Student: The target is a bacterial putative nuclease of the restriction endonuclease-like (RecB) superfamily: MITPIPSSDGSGYASLLAELKERIRTARLQASVAVNRELILLYWSIGREILARQTAEGWGARVIDRLAADLRRDFPDMPGLSPRNLKYMRAFAEAFPKEEIVQQVVAQLPWGHNVKLVEALKDPAERLWYARQAFEHGWSRSCP

The starting minibinder is: SLKAEIDRADREAEAAERRVEEMKRNPGNVSKEELSAAKIEFERLLQRSFYLMQLWARQQAANQ

Here is the predicted structure of the unmutated complex.
Amino acid sequence: MITPIPSSDGSGYASLLAELKERIRTARLQASVAVNRELILLYWSIGREILARQTAEGWGARVIDRLAADLRRDFPDMPGLSPRNLKYMRAFAEAFPKEEIVQQVVAQLPWGHNVKLVEALKDPAERLWYARQAFEHGWSRSCP
Amino acid sequence: SLKAEIDRADREAEAAERRVEEMKRNPGNVSKEELSAAKIEFERLLQRSFYLMQLWARQQAANQ
Repeated sequence: MITPIPSSDGSGYASLLAELKERIRTARLQASVAVNRELILLYWSIGREILARQTAEGWGARVIDRLAADLRRDFPDMPGLSPRNLKYMRAFAEAFPKEEIVQQVVAQLPWGHNVKLVEALKDPAERLWYARQAFEHGWSRSCP
Repeated sequence: SLKAEIDRADREAEAAERRVEEMKRNPGNVSKEELSAAKIEFERLLQRSFYLMQLWARQQAANQ
């Protein structure tokens, strides 16, 4: 039941405009978060593959350089496929091995923030705690 | 283009990282303040590259 009804005079228009503006702002933030989430999940999956192949198949240190070159060749209009960023993807996947944690917490944070967390903190419990703090305190939700 | 800006930012970050690593290998040639400033500049360029990548991803989703 819609108990309060907006005013039917000129303030009714202002109330409608305010509500629509808020709905637009919320939708833009959620779309931005959703796009960021997909990028982080992609990076995590790439890092998972690199780790699995290094562990199971004994891939050498140069596999990341070759992978970066091959990916850049096949996806020339996609940025972020440098050897450095692939190394960050591997470190990220190693730091957060449980997909549930990634999907629920760290995928909500920007990539640069996730890289900082992984580099600054080596203890898995500290990484998760700070990731949860950033998520719960709305650091990613403050993006206008 | 945004891809070109990201590639430039990535190259600048790589060059900044190389400067930091060279300073670490030759510590007698640099002050502590110079090394710290180089590290700050590297971090700034790296984070800019990451921000632009996220903007690129948002543009890709909008163009679908």

All structures and binding effects here are computed rather than measured.

The first step is A13I+E43R. Binder Ala13 grazes target Arg84, while Glu43 salt-bridges target Lys116. Does the pair favour binding or disfavour it?

Tutor: Strongly disfavours it, in the prediction, and no reliable pose emerges. Placing a positive charge beside target Lys116 may be responsible, though the bulkier isoleucine could also matter.

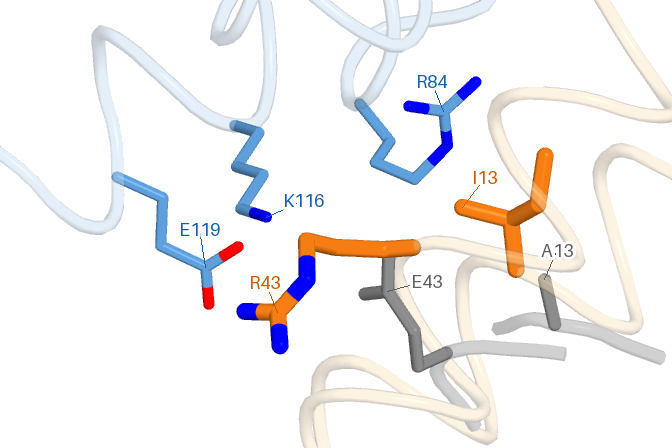
A13I+E43R near target Arg84, Lys116 and Glu119, with old side chains gray, new ones orange and target residues blue. Dashes in these pictures mark polar contacts in a single prediction; the text counts only contacts that most of the models share.

Student: Binder Asp10 brushes target Ser82 and Arg84, and Glu14 rests against that arginine. True or false: D10Y+E14Q would cost some binding.

Tutor: True, much predicted binding is lost, and the binder's placement becomes uncertain. Removing acids near an arginine probably sacrifices electrostatic attraction.

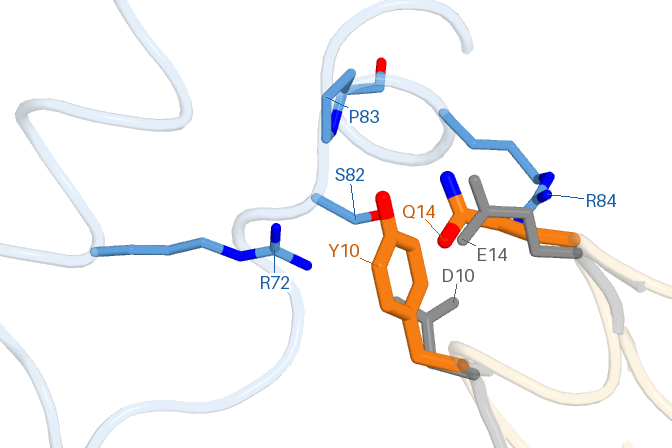
D10Y+E14Q overlaid on the earlier pose, near target Ser82 and Arg84.

Student: Consider D10E+W56Y, where binder Trp56 lies against target Met78 and Pro79. Does it raise, lower or preserve binding?

Tutor: Roughly preserves it, as modelled, so the baseline stays. Binder Glu10 pairs with target Arg72, while Tyr56 keeps target Pro79 covered and hydrogen-bonds to the backbone of target Asp77. Gains and losses may balance.

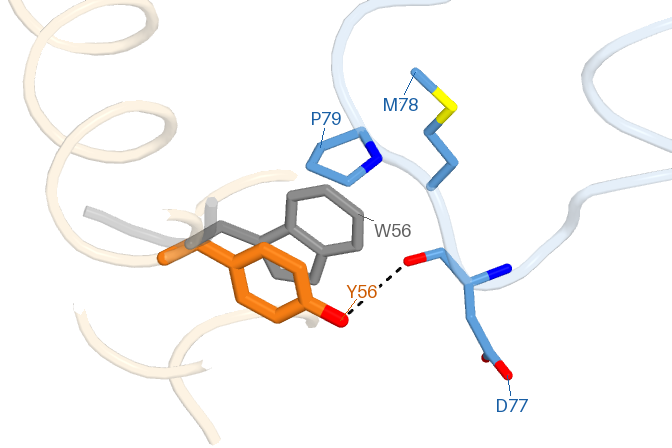
W56Y beside target Asp77, Met78 and Pro79.

Student: Binder Glu14 touches target Arg84, and Glu17 salt-bridges it. Does E14Y+E17N enhance binding?

Tutor: No, predicted binding falls sharply, with no dependable pose. Again, that arginine seems to need acidic neighbours.

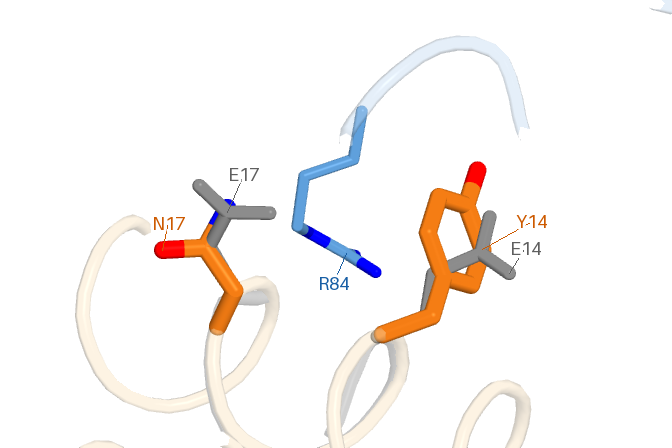
E14Y+E17N overlaid on the earlier pose, beside target Arg84.

Student: Binder Glu43 pairs with target Lys116 but sits near target Glu119; Gln54 contacts target Asn36, Pro110 and Trp111. True or false: E43D+Q54Y makes a weaker binder.

Tutor: False, it is predicted to be stronger and becomes the baseline. The shorter Asp43 keeps the salt bridge, apparently with less repulsion. Tyr54 lies against target Ser32, Val35 and Asn36, hydrogen-bonding to the serine. Either substitution could help.

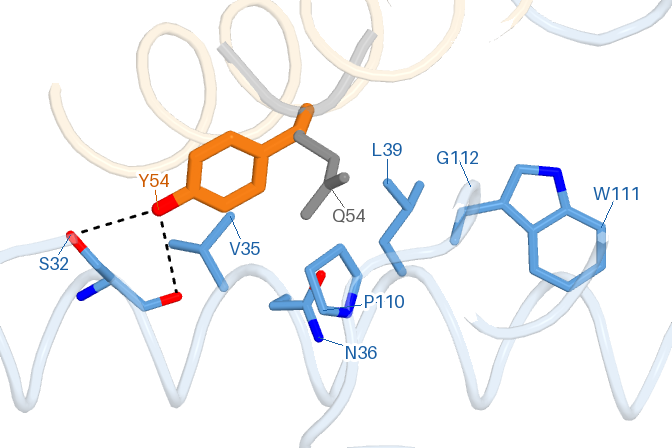
Q54Y among target Ser32, Val35, Asn36 and Pro110.

Student: R18K+Y54Q removes that tyrosine and changes binder Arg18, which has no lasting target contact. Is it worth synthesizing for tighter binding?

Tutor: No, it is expected to bind worse. Lys18 stays uninvolved and Gln54 only skims target Asn36 and Pro110, suggesting that the tyrosine matters.

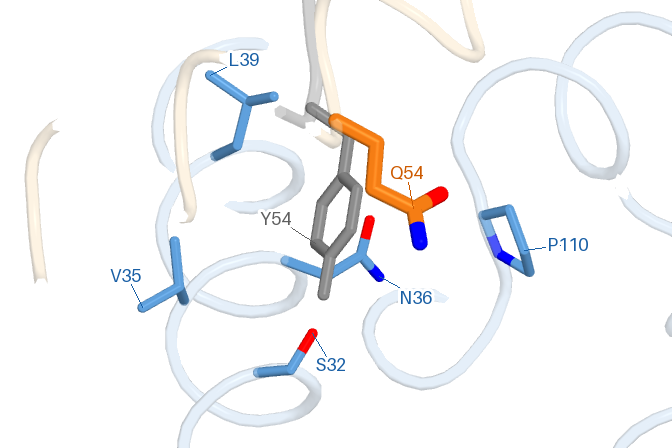
Y54Q near target Ser32, Asn36 and Pro110.

Student: Binder Phe50 nestles among target Tyr88, Trp111, Gly112 and Val115. Does F50Q+Y54N favour binding or disfavour it?

Tutor: Heavily disfavours it in the calculation, leaving no convincing pose. Small polar amides probably cannot replace the rings' packing.

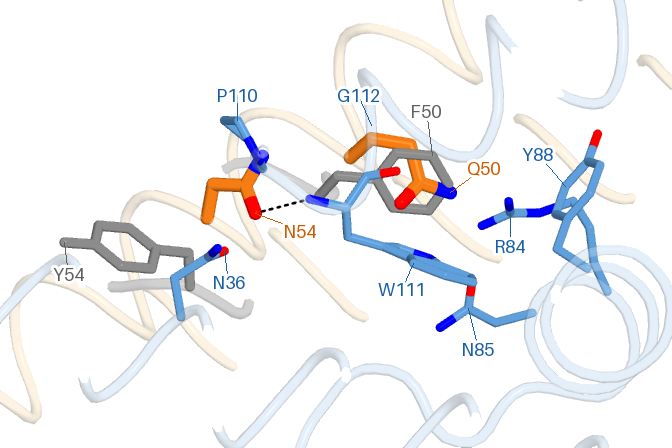
F50Q+Y54N near target Asn36, Tyr88 and Trp111.

Student: Binder Ile6 touches target Pro79. True or false: I6V+Y54Q would cost some binding.

Tutor: True, predicted binding drops. Val6 still touches the proline, and Gln54 regains its original contacts. Both reversions to glutamine lose ground, which again points to the tyrosine.

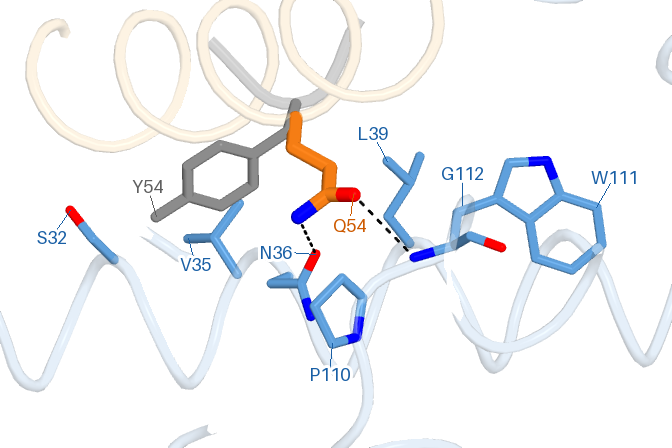
Y54Q near target Asn36, Pro110 and Trp111.

Student: Consider E14D+M53L. Binder Glu14 leans on target Arg84, and Met53 on target Pro79 and Gly80. Does it raise, lower or preserve binding?

Tutor: Raises it, by prediction, and both substitutions carry forward. Asp14 now salt-bridges the arginine, while Leu53 keeps methionine's partners. Better charge pairing or a less flexible hydrophobic side chain could explain it.

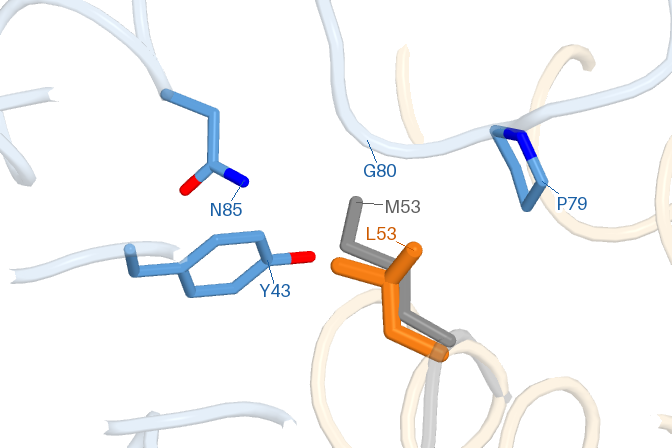
M53L beside target Tyr43, Pro79 and Gly80.

Student: Binder Leu46 meets target Arg84 and Tyr88, and Arg58 meets target Val35. Does L46D+R58Q enhance binding?

Tutor: Yes, modelled binding improves, giving a new baseline. Asp46 bridges target Arg84 and Lys116 and hydrogen-bonds to target Tyr88, while Gln58 grazes target Ser32. An acid plausibly suits this positive patch better than leucine, though its effect isn't isolated.

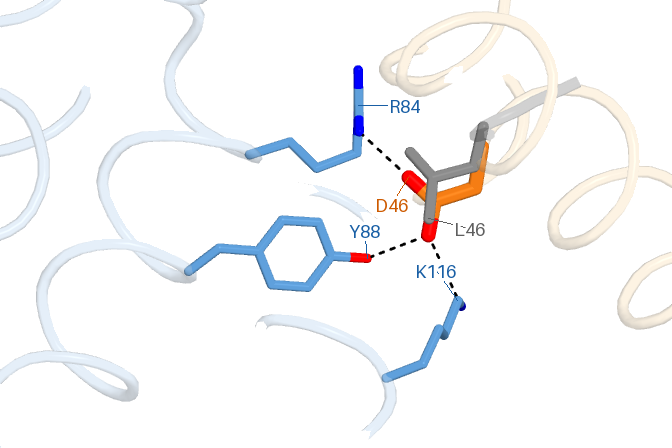
L46D among target Arg84, Tyr88 and Lys116.

Student: Binder Glu17 now contacts target Arg84 and Lys87; Leu53, target Leu39, Tyr43, Pro79 and Trp111; Tyr54, target Pro110; and Ala61, the target helix around Ser32. True or false: E17D+L53F+Y54F+A61V weakens binding.

Tutor: True, it is predicted to be far weaker. Asp17 loses the salt bridge to target Lys87, and Phe53 loses target Trp111, while Phe54 and Val61 keep their partners. A shortened acid or an ill-fitting ring may contribute.

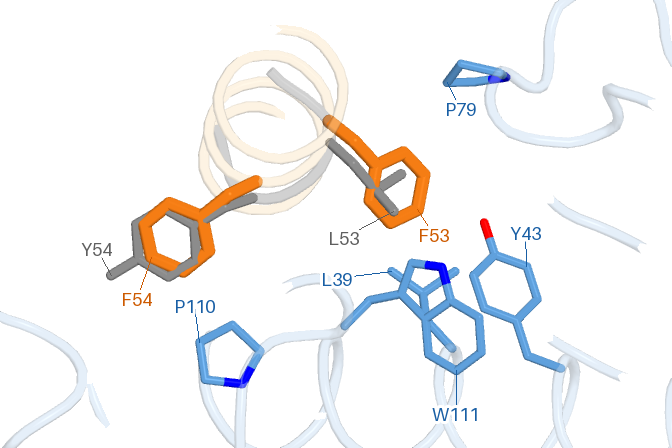
L53F+Y54F near target Leu39, Tyr43, Pro79 and Pro110.

Student: E17Q+R48H neutralizes that same glutamate and replaces binder Arg48, which lacks a steady partner. Is it worth synthesizing for tighter binding?

Tutor: Probably not; computed binding looks unchanged, and the baseline stays. Gln17 still rests on target Arg84, so the bridge to target Lys87 seems dispensable.

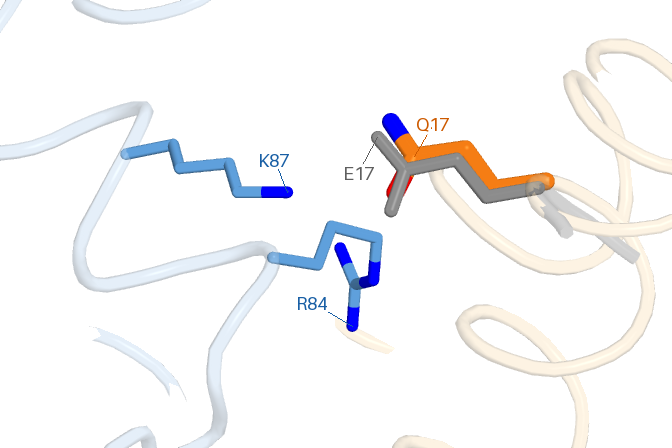
E17Q beside target Arg84 and Lys87.

Student: I6L+E17D+D46Y+Q47R alters binder Ile6 by target Pro79, two acids around target Arg84, and Gln47, which hydrogen-bonds to target Arg141. Does it favour binding or disfavour it?

Tutor: Greatly disfavours it, as modelled. Leu6 keeps its contact and Asp17 pairs with target Arg84, but Tyr46 forfeits aspartate's salt bridges and Arg47 approaches target Lys116. Poorer charge matching is the likely cause.

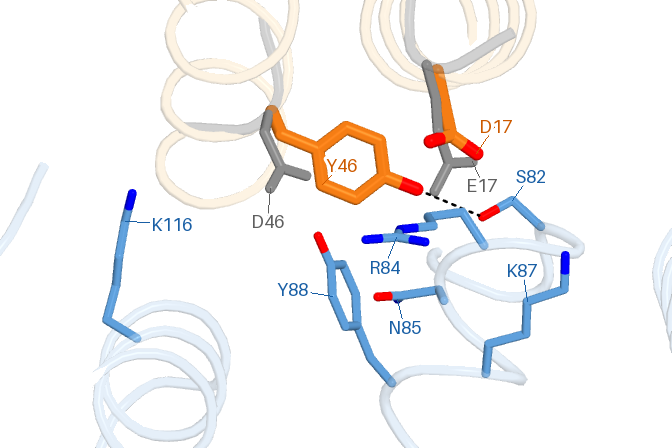
E17D+D46Y near target Ser82, Arg84, Tyr88 and Lys116.

Student: Binder Glu17, Phe42 and Ser49 all contact target Arg84, while Glu21 has no regular partner. True or false: E17Q+E21K+F42Y+S49F would cost some binding.

Tutor: False; it gains predicted binding and becomes the baseline. Tyr42 hydrogen-bonds to target Arg84 and Tyr88, and Phe49 covers target Gly80 and Asn85. The added hydroxyl and ring are plausible contributors, since E17Q looked neutral earlier and Lys21 makes no lasting contact.

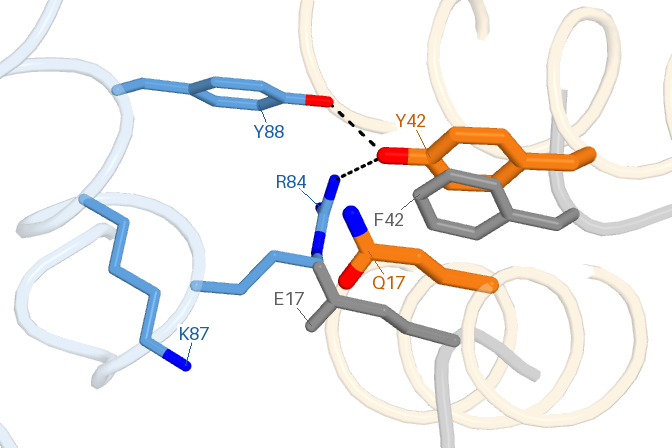
E17Q+F42Y near target Arg84, Lys87 and Tyr88.

Student: Consider A13L+Q17G. Binder Ala13 just reaches target Arg84, and Gln17 lies against it. Does this raise, lower or preserve binding?

Tutor: Lowers it steeply, in the prediction. Leu13 presses on the arginine, Gly17 loses contact, and binder Asp43 and Asp46 lose bridges to target Lys116 and Arg84, respectively. Leucine may disturb this network, and glycine may loosen the helix.

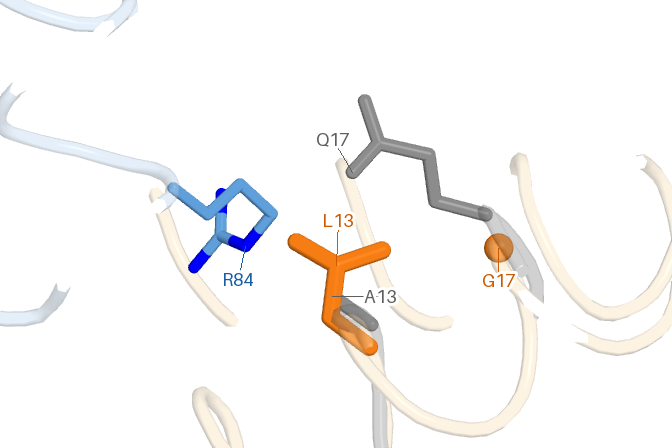
A13L+Q17G beside target Arg84.

Student: Binder Asp10, near Ala13, now hydrogen-bonds to target Ser82 and salt-bridges target Arg84. Does D10E+A13V enhance binding?

Tutor: No, expected binding is much reduced. Glu10 switches its salt bridge to target Arg72, and Val13 meets target Arg84. D10E was tolerated in an earlier setting, whereas every enlargement of Ala13 accompanies a large loss. That suggests crowding, without proving it.

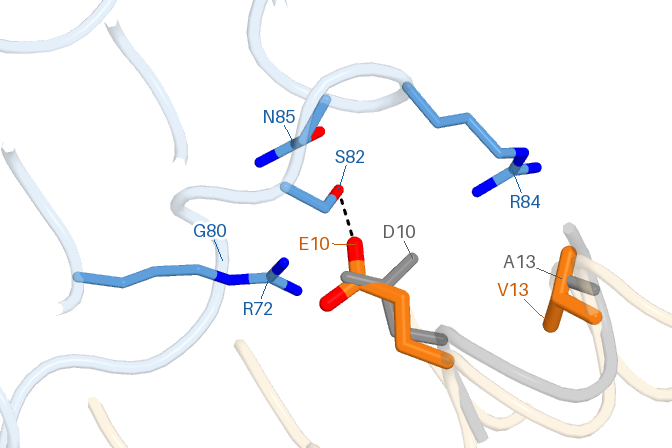
D10E+A13V near target Arg72, Ser82 and Arg84.

Student: Binder Asp7 skims target Pro79, Asp46 bridges the positive patch, Leu53 touches target Tyr43 and Pro79, and Tyr54 contacts target Ser32 and Pro110. True or false: D7P+D46G+L53Y+Y54E weakens binding.

Tutor: True, predicted binding is far weaker. Tyr53 adds a hydrogen bond to target Tyr43, but Pro7 and Gly46 have no steady partners, and Glu54 loses target Ser32. Besides the missing salt bridges, proline and glycine probably destabilize the helices.

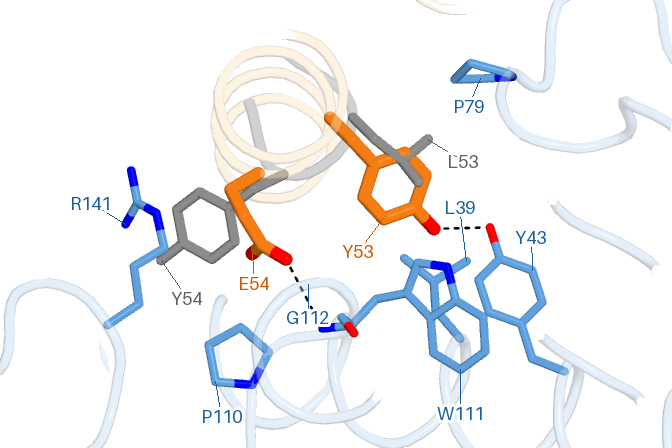
L53Y+Y54E near target Tyr43, Pro79, Pro110 and Trp111.

Student: Which design comes out best?

Tutor: The one carrying E14D+E17Q+E21K+F42Y+E43D+L46D+S49F+M53L+Q54Y+R58Q, with a confidently modelled interface and far better predicted binding than the start: SLKAEIDRADREADAAQRRVKEMKRNPGNVSKEELSAAKIEYDRLDQRFFYLLYLWAQQQAANQ

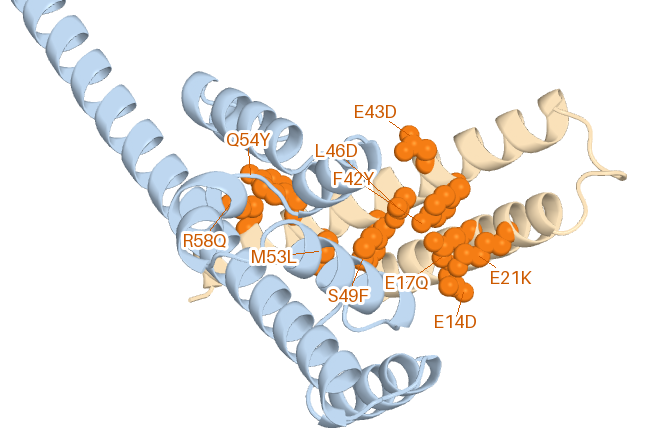
The final complex, with the target pale blue, the binder pale orange and changed side chains as orange spheres.

Student: What does this target want from a binder?

Tutor: The predictions favour short acids at binder positions 10, 43 and 46, facing target Arg84 and Lys116, with binder Tyr42 adding hydrogen bonds. They also favour hydrophobic packing: binder Phe50 against target Tyr88 and Trp111, binder Phe49 over target Gly80, and binder Ile6, Leu53 and Trp56 around target Pro79. At binder position 54, tyrosine is preferred to glutamine.

They argue against stripping acids from around target Arg84, putting positive charges near target Lys116, enlarging binder Ala13, trading interface rings for small polar groups, and placing glycine or proline within the helices. Because the substitutions come in groups, each single-position preference remains an inference.